Biochemist: This site on a bacterial DUF6265 domain-containing protein mixes greasy side chains with lysines, aspartates and exposed backbone. How does a nanobody cover the nonpolar parts without burying polar groups that have no partner?

The target sequence is MIVLLSAVNACTESKIDNFSFLEGIWKVENKELYESWEKTDSVTLSGSGYKMVNGKKMIHEQLTLTFTDSSVIYAAQVMDQNEGKAIPFTLNSSEKDVISFENPKHDFPQKIQYNQVHADTLLVNVLGSDNKGFSLKLIRVHR

The starting nanobody is QVQLQESGGGLVQPGGSLRLSCAASGTGSVILFLGWYRQAPGKERELVASISIVGDANYAESVEGRFTISRDNVKNTLYLQMNSLKPEDTAMYYCRDGMRGSWGQGTQVTVSS

The predicted pose of the binder on its target:
């Protein structure tokens, strides 16, 4: 049966196209804090969070979105002096109002959510238990 | 590696005030989310207040209106102004870098007549 393999590949490629809006450079409103994303292969978006200080990029977070047969995994690696481990968050496909990546076993955050409120505006929610946490408003940087 | 050091704890009478400080050192890295937690003897550690790099603050219901969290992004220092203290506020208070999961050593607050 060849149909099963073909369906799996088509499903994975369709999922990544739904996230193409993330590609580009985004700036936190009123801060020199940035998040950028690019497609690095057919199943991966790669991103970073960084600060601009005197024209120098200082990366504080490495990000990936990986599209598998059964899931979409958002992995966040927070940079420190030695090395932070990447923490995985799984897309909650049952959530219809916002893109929600979740790890209920992590103490904070447990949810990282992306809501494109306008073509050039993202609201990023970083939430712990009881949906408490913080939000960042990101504005697309046009070049 | 980020290092966190709390200070400002002590013994105070009910109704009194204390101001806690947490100094963050070790790197010039961005700290997106900072929080104060407390742990009373025999209880689990609980969130007291948190604040983001853009100034969004959250409070536990038990401290709302009495405690004020703030941060100085230049000094990389977190503060907790604690007013109208009650005996149930007695606990070890900890500073936390929420994104990195790093903890300070804690500072003791004791509210007793």

Structural biologist: That depends on where each side chain lands. Every structure and binding outcome here is a prediction, and none has been measured. Numbering is sequential along each chain, with no antibody scheme. Mutations are always in the nanobody, and each variant is compared with the parent, the best design so far.

Biochemist: Could V30P, in CDR1, weaken the interaction with the target?

Structural biologist: Yes, it is predicted to weaken it. The parent's Val30 rests against the target's Leu33, Lys51 and His60. Proline is similarly small and nonpolar, but it restricts the backbone, which this loop may not accommodate. The variant has no reliable placement, so that is only an inference.

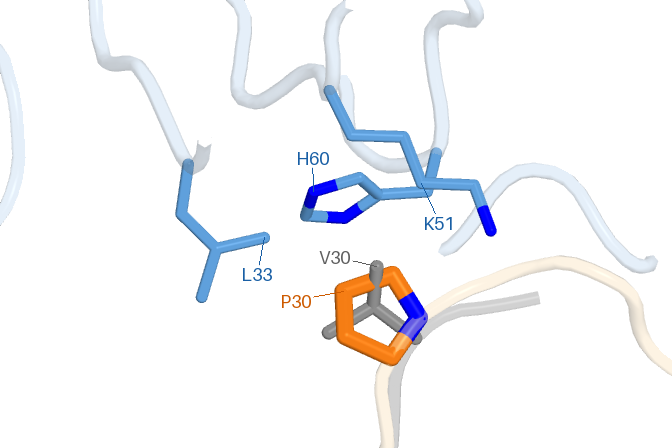
V30P beside the target's Leu33, Lys51 and His60, with the old side chain in gray, the new one in orange and target residues in blue. Here and below, any dashes link polar atoms that lie close in one sampled model; only those that persist from model to model count as bonds in the text.

Biochemist: Consider F33R/I53V. Does it raise, lower or preserve binding?

Structural biologist: It lowers predicted binding sharply, leaving no trustworthy complex. The nanobody's Phe33, in CDR1, lies against the target's Phe108, Gly133 and Phe134, and Ile53 in CDR2 meets the target's Leu33. Arginine would bring charge into an aromatic patch while valine shortens a hydrophobic contact. Either could contribute.

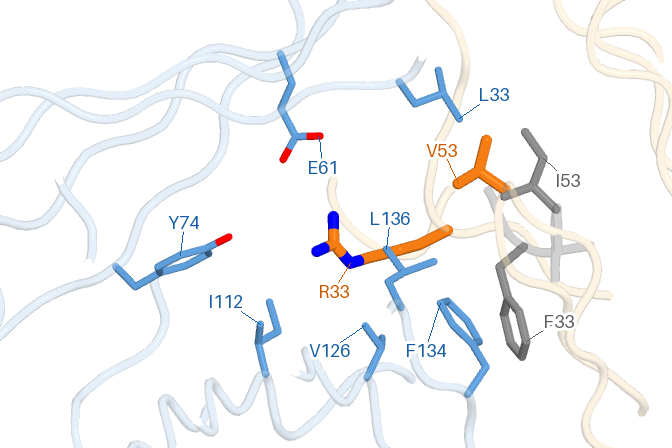
F33R/I53V, with target residues including Leu33, Glu61, Val126 and Phe134.

Biochemist: Does F33I/R100S leave the nanobody binding better or worse than the parent?

Structural biologist: Much worse, by prediction, and its position on the target becomes uncertain. Isoleucine keeps position 33 greasy but lacks the flat face that Phe33 offers the target's phenylalanines. In CDR3, Arg100 touches the target's Val78, which serine may be too short to reach.

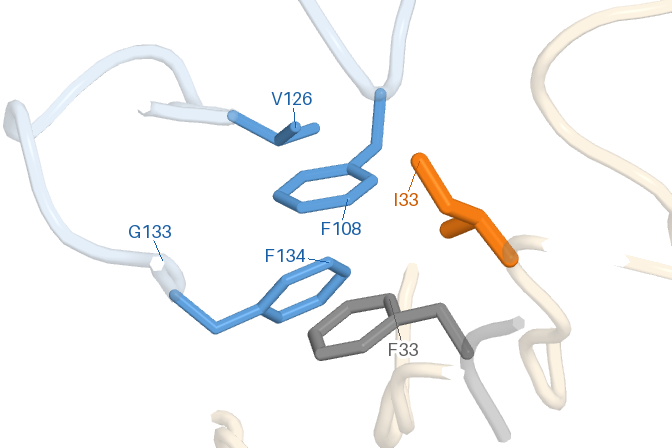
F33I with the target's Phe108, Val126, Gly133 and Phe134.

Biochemist: Is T27Y/V30A deleterious to binding?

Structural biologist: Yes, severely so in the prediction, which settles on no dependable arrangement. The parent's Thr27 has no consistent target contact, so tyrosine adds bulk to CDR1 without an obvious partner. Alanine trims the side chain that meets the target's Leu33, Lys51 and His60. I can't separate those effects.

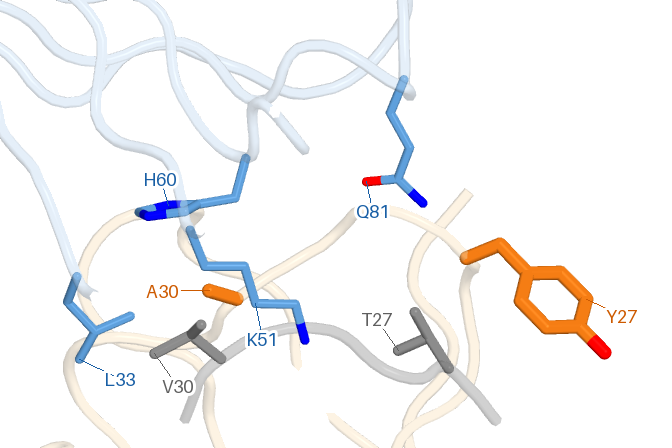
T27Y/V30A near the target's Leu33, Lys51, His60 and Gln81.

Biochemist: I only have budget for variants that improve binding. Does L32V/F33L qualify?

Structural biologist: It doesn't; expected binding drops steeply, and the docking is unreliable. The nanobody's Leu32 and Phe33 both lean on the target's Phe134. These mutations preserve hydrophobicity but shrink both side chains, suggesting that this surface needs reach and shape as well as grease.

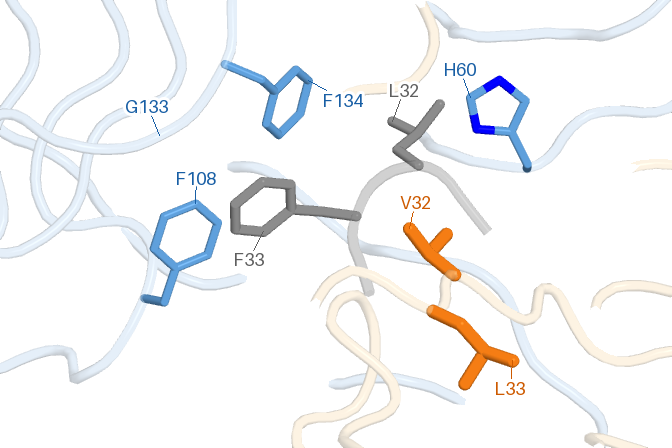
L32V/F33L laid onto the parent's pose, with the target's His60, Phe108, Gly133 and Phe134.

Biochemist: Relative to the parent, is V54R/N58L a tighter or a looser binder?

Structural biologist: Far looser, as modelled, with no convincing bound position. In CDR2, Val54 sits against the target's Lys31 and Leu136, and Asn58 hydrogen-bonds to the backbone of the target's Gly133. Arginine could crowd the former site and repel the lysine, while leucine's side chain cannot hydrogen-bond.

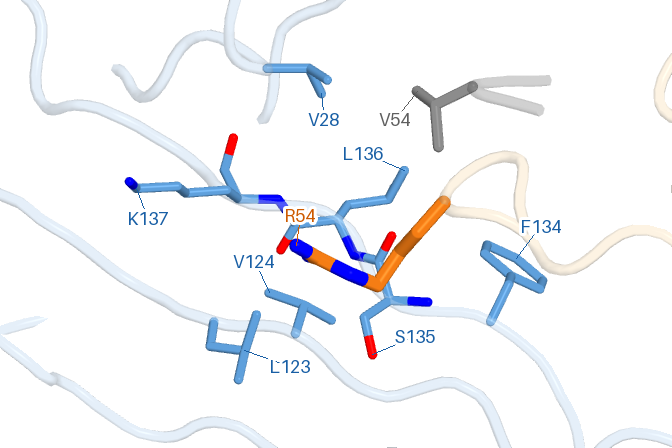
V54R laid onto the parent's pose, with target residues including Val28, Phe134, Ser135 and Leu136.

Biochemist: Could F33E/R100W weaken the interaction?

Structural biologist: Yes, it likely weakens it greatly, and no clear binding mode emerges. Glutamate would replace the ring beside the target's Phe108 and Phe134 with a carboxylate that is costly to strip of water. Tryptophan substitutes a rigid bulk for the flexible arginine next to the target's Val78.

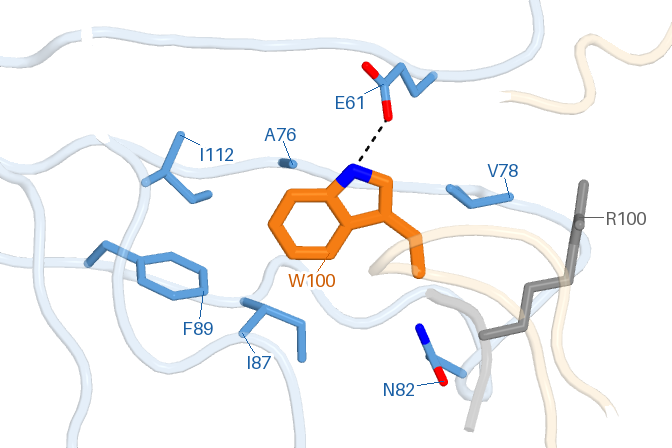
R100W, with target residues including Glu61, Val78, Asn82 and Phe89.

Biochemist: Take S29L/F33Y. Does binding rise, fall or hold?

Structural biologist: It is predicted to rise. Tyr33 keeps phenylalanine's contacts with the target's Phe108, Gly133 and Phe134, presumably because the ring survives. In CDR1, Ser29 only grazed the target's Met79, and Leu29 grazes its Lys51 instead. Those contacts don't explain the gain or say which mutation supplies it. Both carry forward in the new parent.

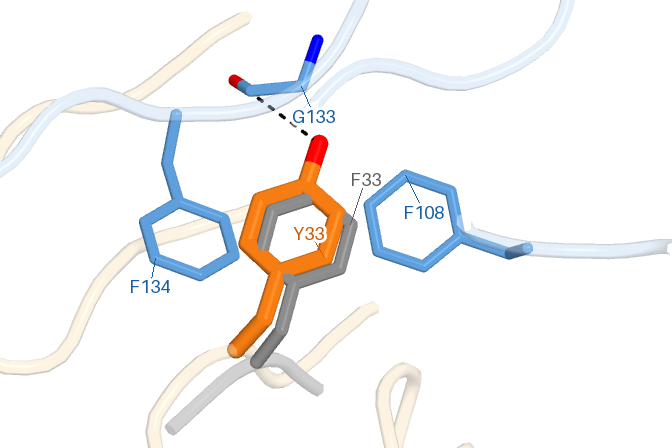
F33Y with the target's Phe108, Gly133 and Phe134.

Biochemist: Tell me whether V30M/Y33I binds better or worse than that parent.

Structural biologist: The prediction is far worse, with the nanobody sitting differently. Met30 still meets the target's Lys51 and His60 but loses the target's Leu33, which valine reached. Ile33 keeps the target's Phe108 and Phe134 and trades Gly133 for Val126. The new shapes apparently fit the original arrangement poorly, although both are hydrophobic.

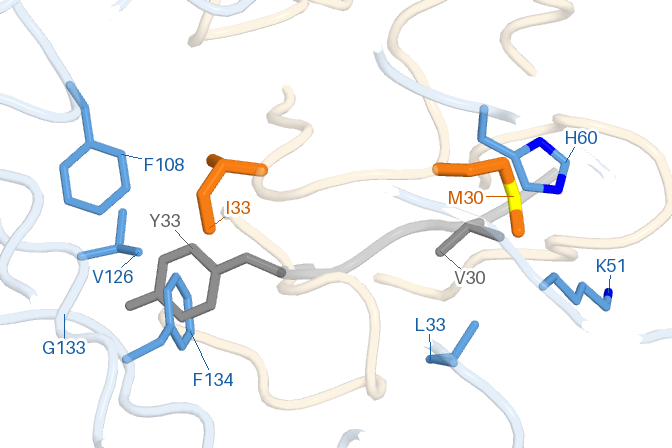
V30M/Y33I, with target residues including Leu33, Lys51, His60, Phe108 and Phe134.

Biochemist: Is L32F/Y33S harmful to binding?

Structural biologist: Very harmful, according to the prediction, and the complex is too uncertain to read new contacts from. Serine removes the ring that covers the target's Phe108, Gly133 and Phe134. Phenylalanine adds a ring where Leu32 touched that same Phe134, but an aromatic group next door seems to be no substitute, and may itself crowd the site.

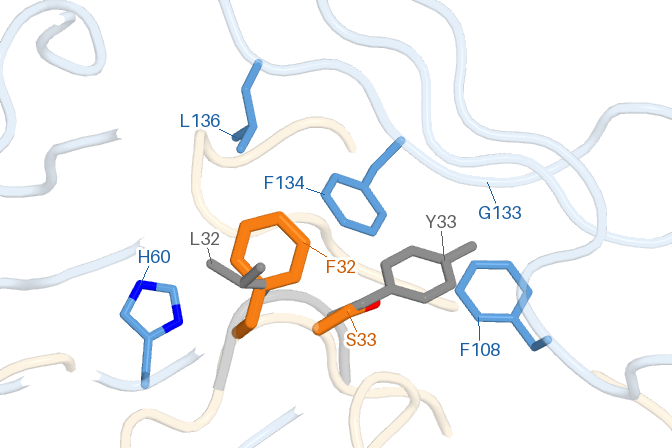
L32F/Y33S laid onto the parent's pose, with the target's His60, Phe108, Gly133, Phe134 and Leu136.

Biochemist: Would L29A/Y33L earn a place in my budget?

Structural biologist: No, computed binding falls a long way. Ala29 gives up leucine's light touch on the target's Lys51 and finds no steady replacement. The nanobody's new Leu33 reaches the target's Phe108 and Phe134 but misses Gly133. Glycine leaves backbone exposed, and a flat ring may cover that better than a branched chain does.

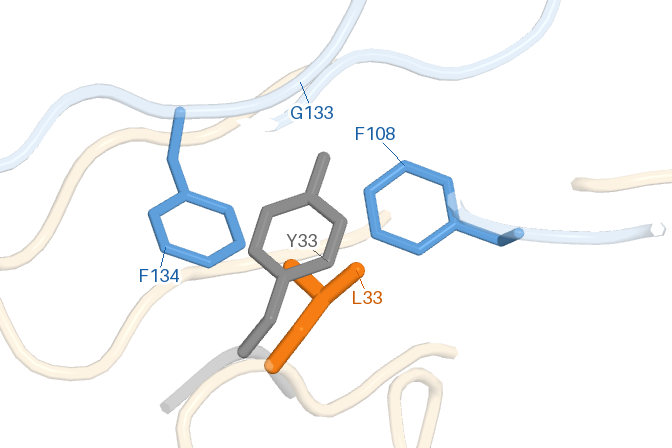
Y33L with the target's Phe108, Gly133 and Phe134.

Biochemist: Against the parent, is Y33G/V54S tighter or looser?

Structural biologist: It is expected to be much looser, and it cannot be placed with confidence. Glycine removes the whole side chain from the target's aromatic patch and may loosen CDR1. Serine replaces the valine lying against the target's Lys31 and Leu136 with something smaller and polar. Both loops stand to lose nonpolar contact.

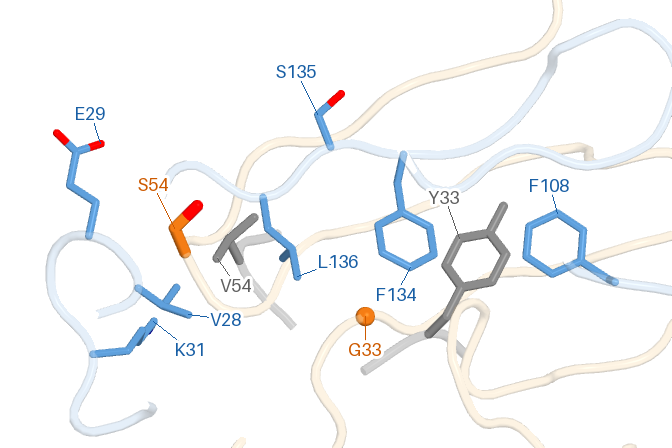
Y33G/V54S, with target residues including Lys31, Phe108, Phe134 and Leu136.

Biochemist: Could V30P weaken the interaction now that the parent has Leu29 and Tyr33?

Structural biologist: Unlikely; here it is predicted to strengthen it. Pro30 retains valine's contacts with the target's Leu33, Lys51 and His60, and the gains appear nearby. The nanobody's Thr27 now touches and hydrogen-bonds to the target's Asp80, while Leu29 settles against the target's Met58.

The same mutation was unfavorable in the starting design, so its effect depends on position 29, position 33 or both. Perhaps proline holds CDR1 in a shape that pays only with suitable neighbors. Pro30 joins the parent.

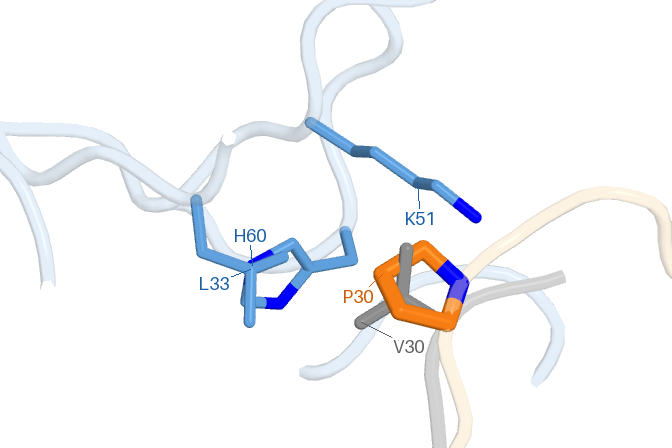
V30P in the Leu29/Tyr33 background, with the target's Leu33, Lys51 and His60.

Biochemist: What does P30E/D56E do to binding: raise, lower or preserve it?

Structural biologist: It lowers it in the prediction, despite new polar interactions. Glu30 forms a salt bridge with the target's Lys51 and keeps the target's Leu33, but loses His60. In CDR2, Asp56 only brushed the target's Ser135, whereas Glu56 hydrogen-bonds to its backbone.

Elsewhere, the nanobody's Thr27, Leu32 and Arg100 lose their packing against the target's Asp80, His60 and Val78, respectively. I infer that the added bonds don't repay the poorer overall fit.

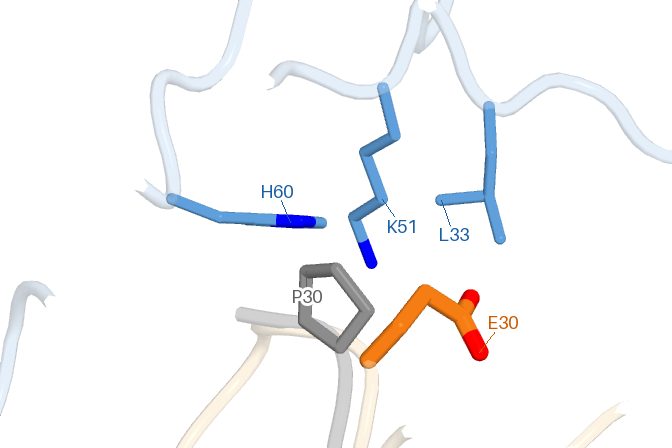
P30E with the target's Leu33, Lys51 and His60.

Biochemist: Does N58D/G98D come out better or worse than the parent?

Structural biologist: Predicted binding is far worse, without a credible docked structure. Asn58 hydrogen-bonds to the target's Gly133 backbone, and if its amide is the donor, aspartate cannot take over. Gly98 in CDR3 just skims the target's Phe108, so aspartate there would put bulk and charge beside a nonpolar ring.

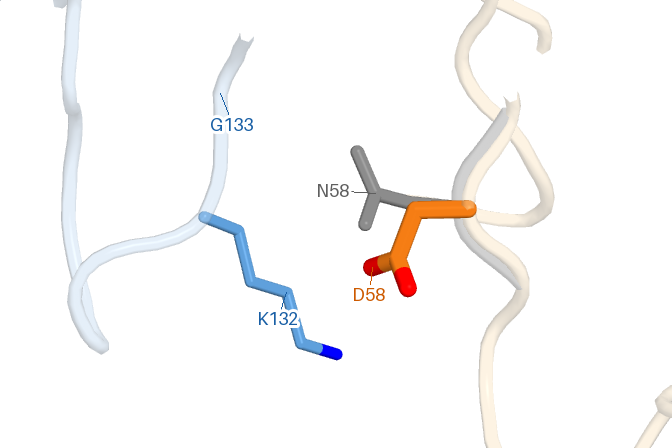
N58D laid onto the parent's pose, with the target's Lys132 and Gly133.

Biochemist: Is A57T/Y59F deleterious?

Structural biologist: No, it is predicted to be advantageous. Neither alanine nor threonine at 57 contacts the target steadily, and Phe59 brushes the target's Lys132 just as tyrosine did. However, the nanobody's Asp56 now lies against the target's Phe134 and hydrogen-bonds to the Ser135 backbone. The pair may subtly reposition CDR2, though I can't credit either alone. Both enter the parent.

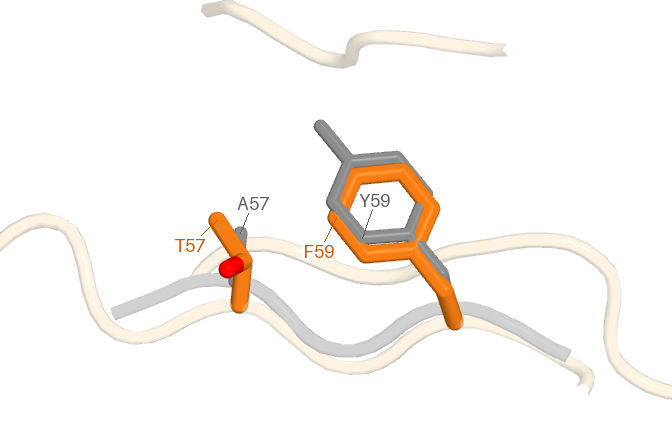
A57T/Y59F, with no target residue close enough to be drawn.

Biochemist: On my improvements-only budget, does P30W/R100H qualify?

Structural biologist: It doesn't; modelled binding goes down heavily, and the placement becomes doubtful. Tryptophan is probably too large for proline's spot against the target's Leu33, Lys51 and His60. In this parent, Arg100 contacts the target's Val78 and Gln81 and hydrogen-bonds to its Met79 backbone, a span that histidine may be too short to cover.

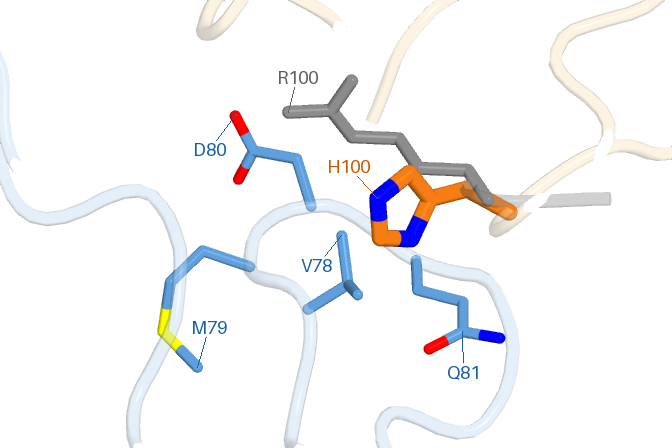
R100H laid onto the parent's pose, with the target's Val78, Met79, Asp80 and Gln81.

Biochemist: Which design is best overall?

Structural biologist: The one carrying S29L/V30P/F33Y/A57T/Y59F. Its interface is confidently modelled, and it is predicted to bind far better than the start.

Its sequence is QVQLQESGGGLVQPGGSLRLSCAASGTGLPILYLGWYRQAPGKERELVASISIVGDTNFAESVEGRFTISRDNVKNTLYLQMNSLKPEDTAMYYCRDGMRGSWGQGTQVTVSS

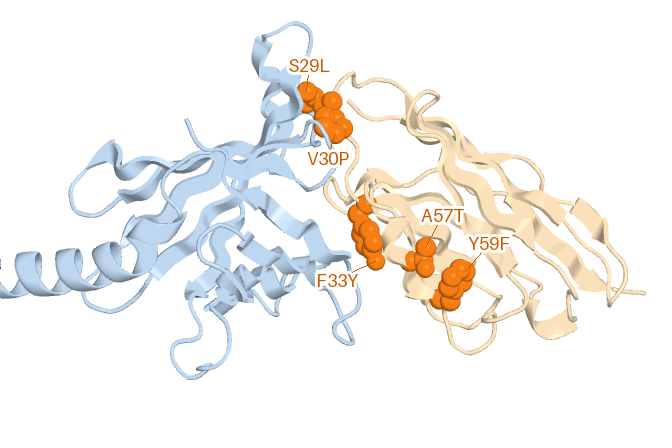
The whole final complex, with the target in pale blue, the nanobody in pale orange and side chains that differ from the start as orange spheres.

Biochemist: So what does this target want from a binder?

Structural biologist: The predictions favor an aromatic ring at nanobody position 33, against the target's Phe108, Gly133 and Phe134. Every nonaromatic replacement fared much worse, though always alongside another mutation. Nonpolar Leu32 and Met99 also meet that Phe134, while Ile53 covers the target's Leu33 and Val54 its Lys31 and Leu136.

Position 30 favors a compact nonpolar residue, with proline preferred once Leu29 and Tyr33 are present. In the best design, Leu29 lies against the target's Met58, His60, Met79 and Asp80, and Thr57 and Phe59 seem to help indirectly.

The favored polar contacts are hydrogen bonds from the nanobody's Asp56, Asn58 and Arg100 to the target's backbone, and from Thr27 to the target's Asp80. The nanobody's Arg96, never varied, forms a salt bridge with the target's Asp107.

The predictions argue against shrinking the hydrophobic contacts, putting charge on the aromatic patch, enlarging position 30, or buying a salt bridge at the expense of the surrounding fit.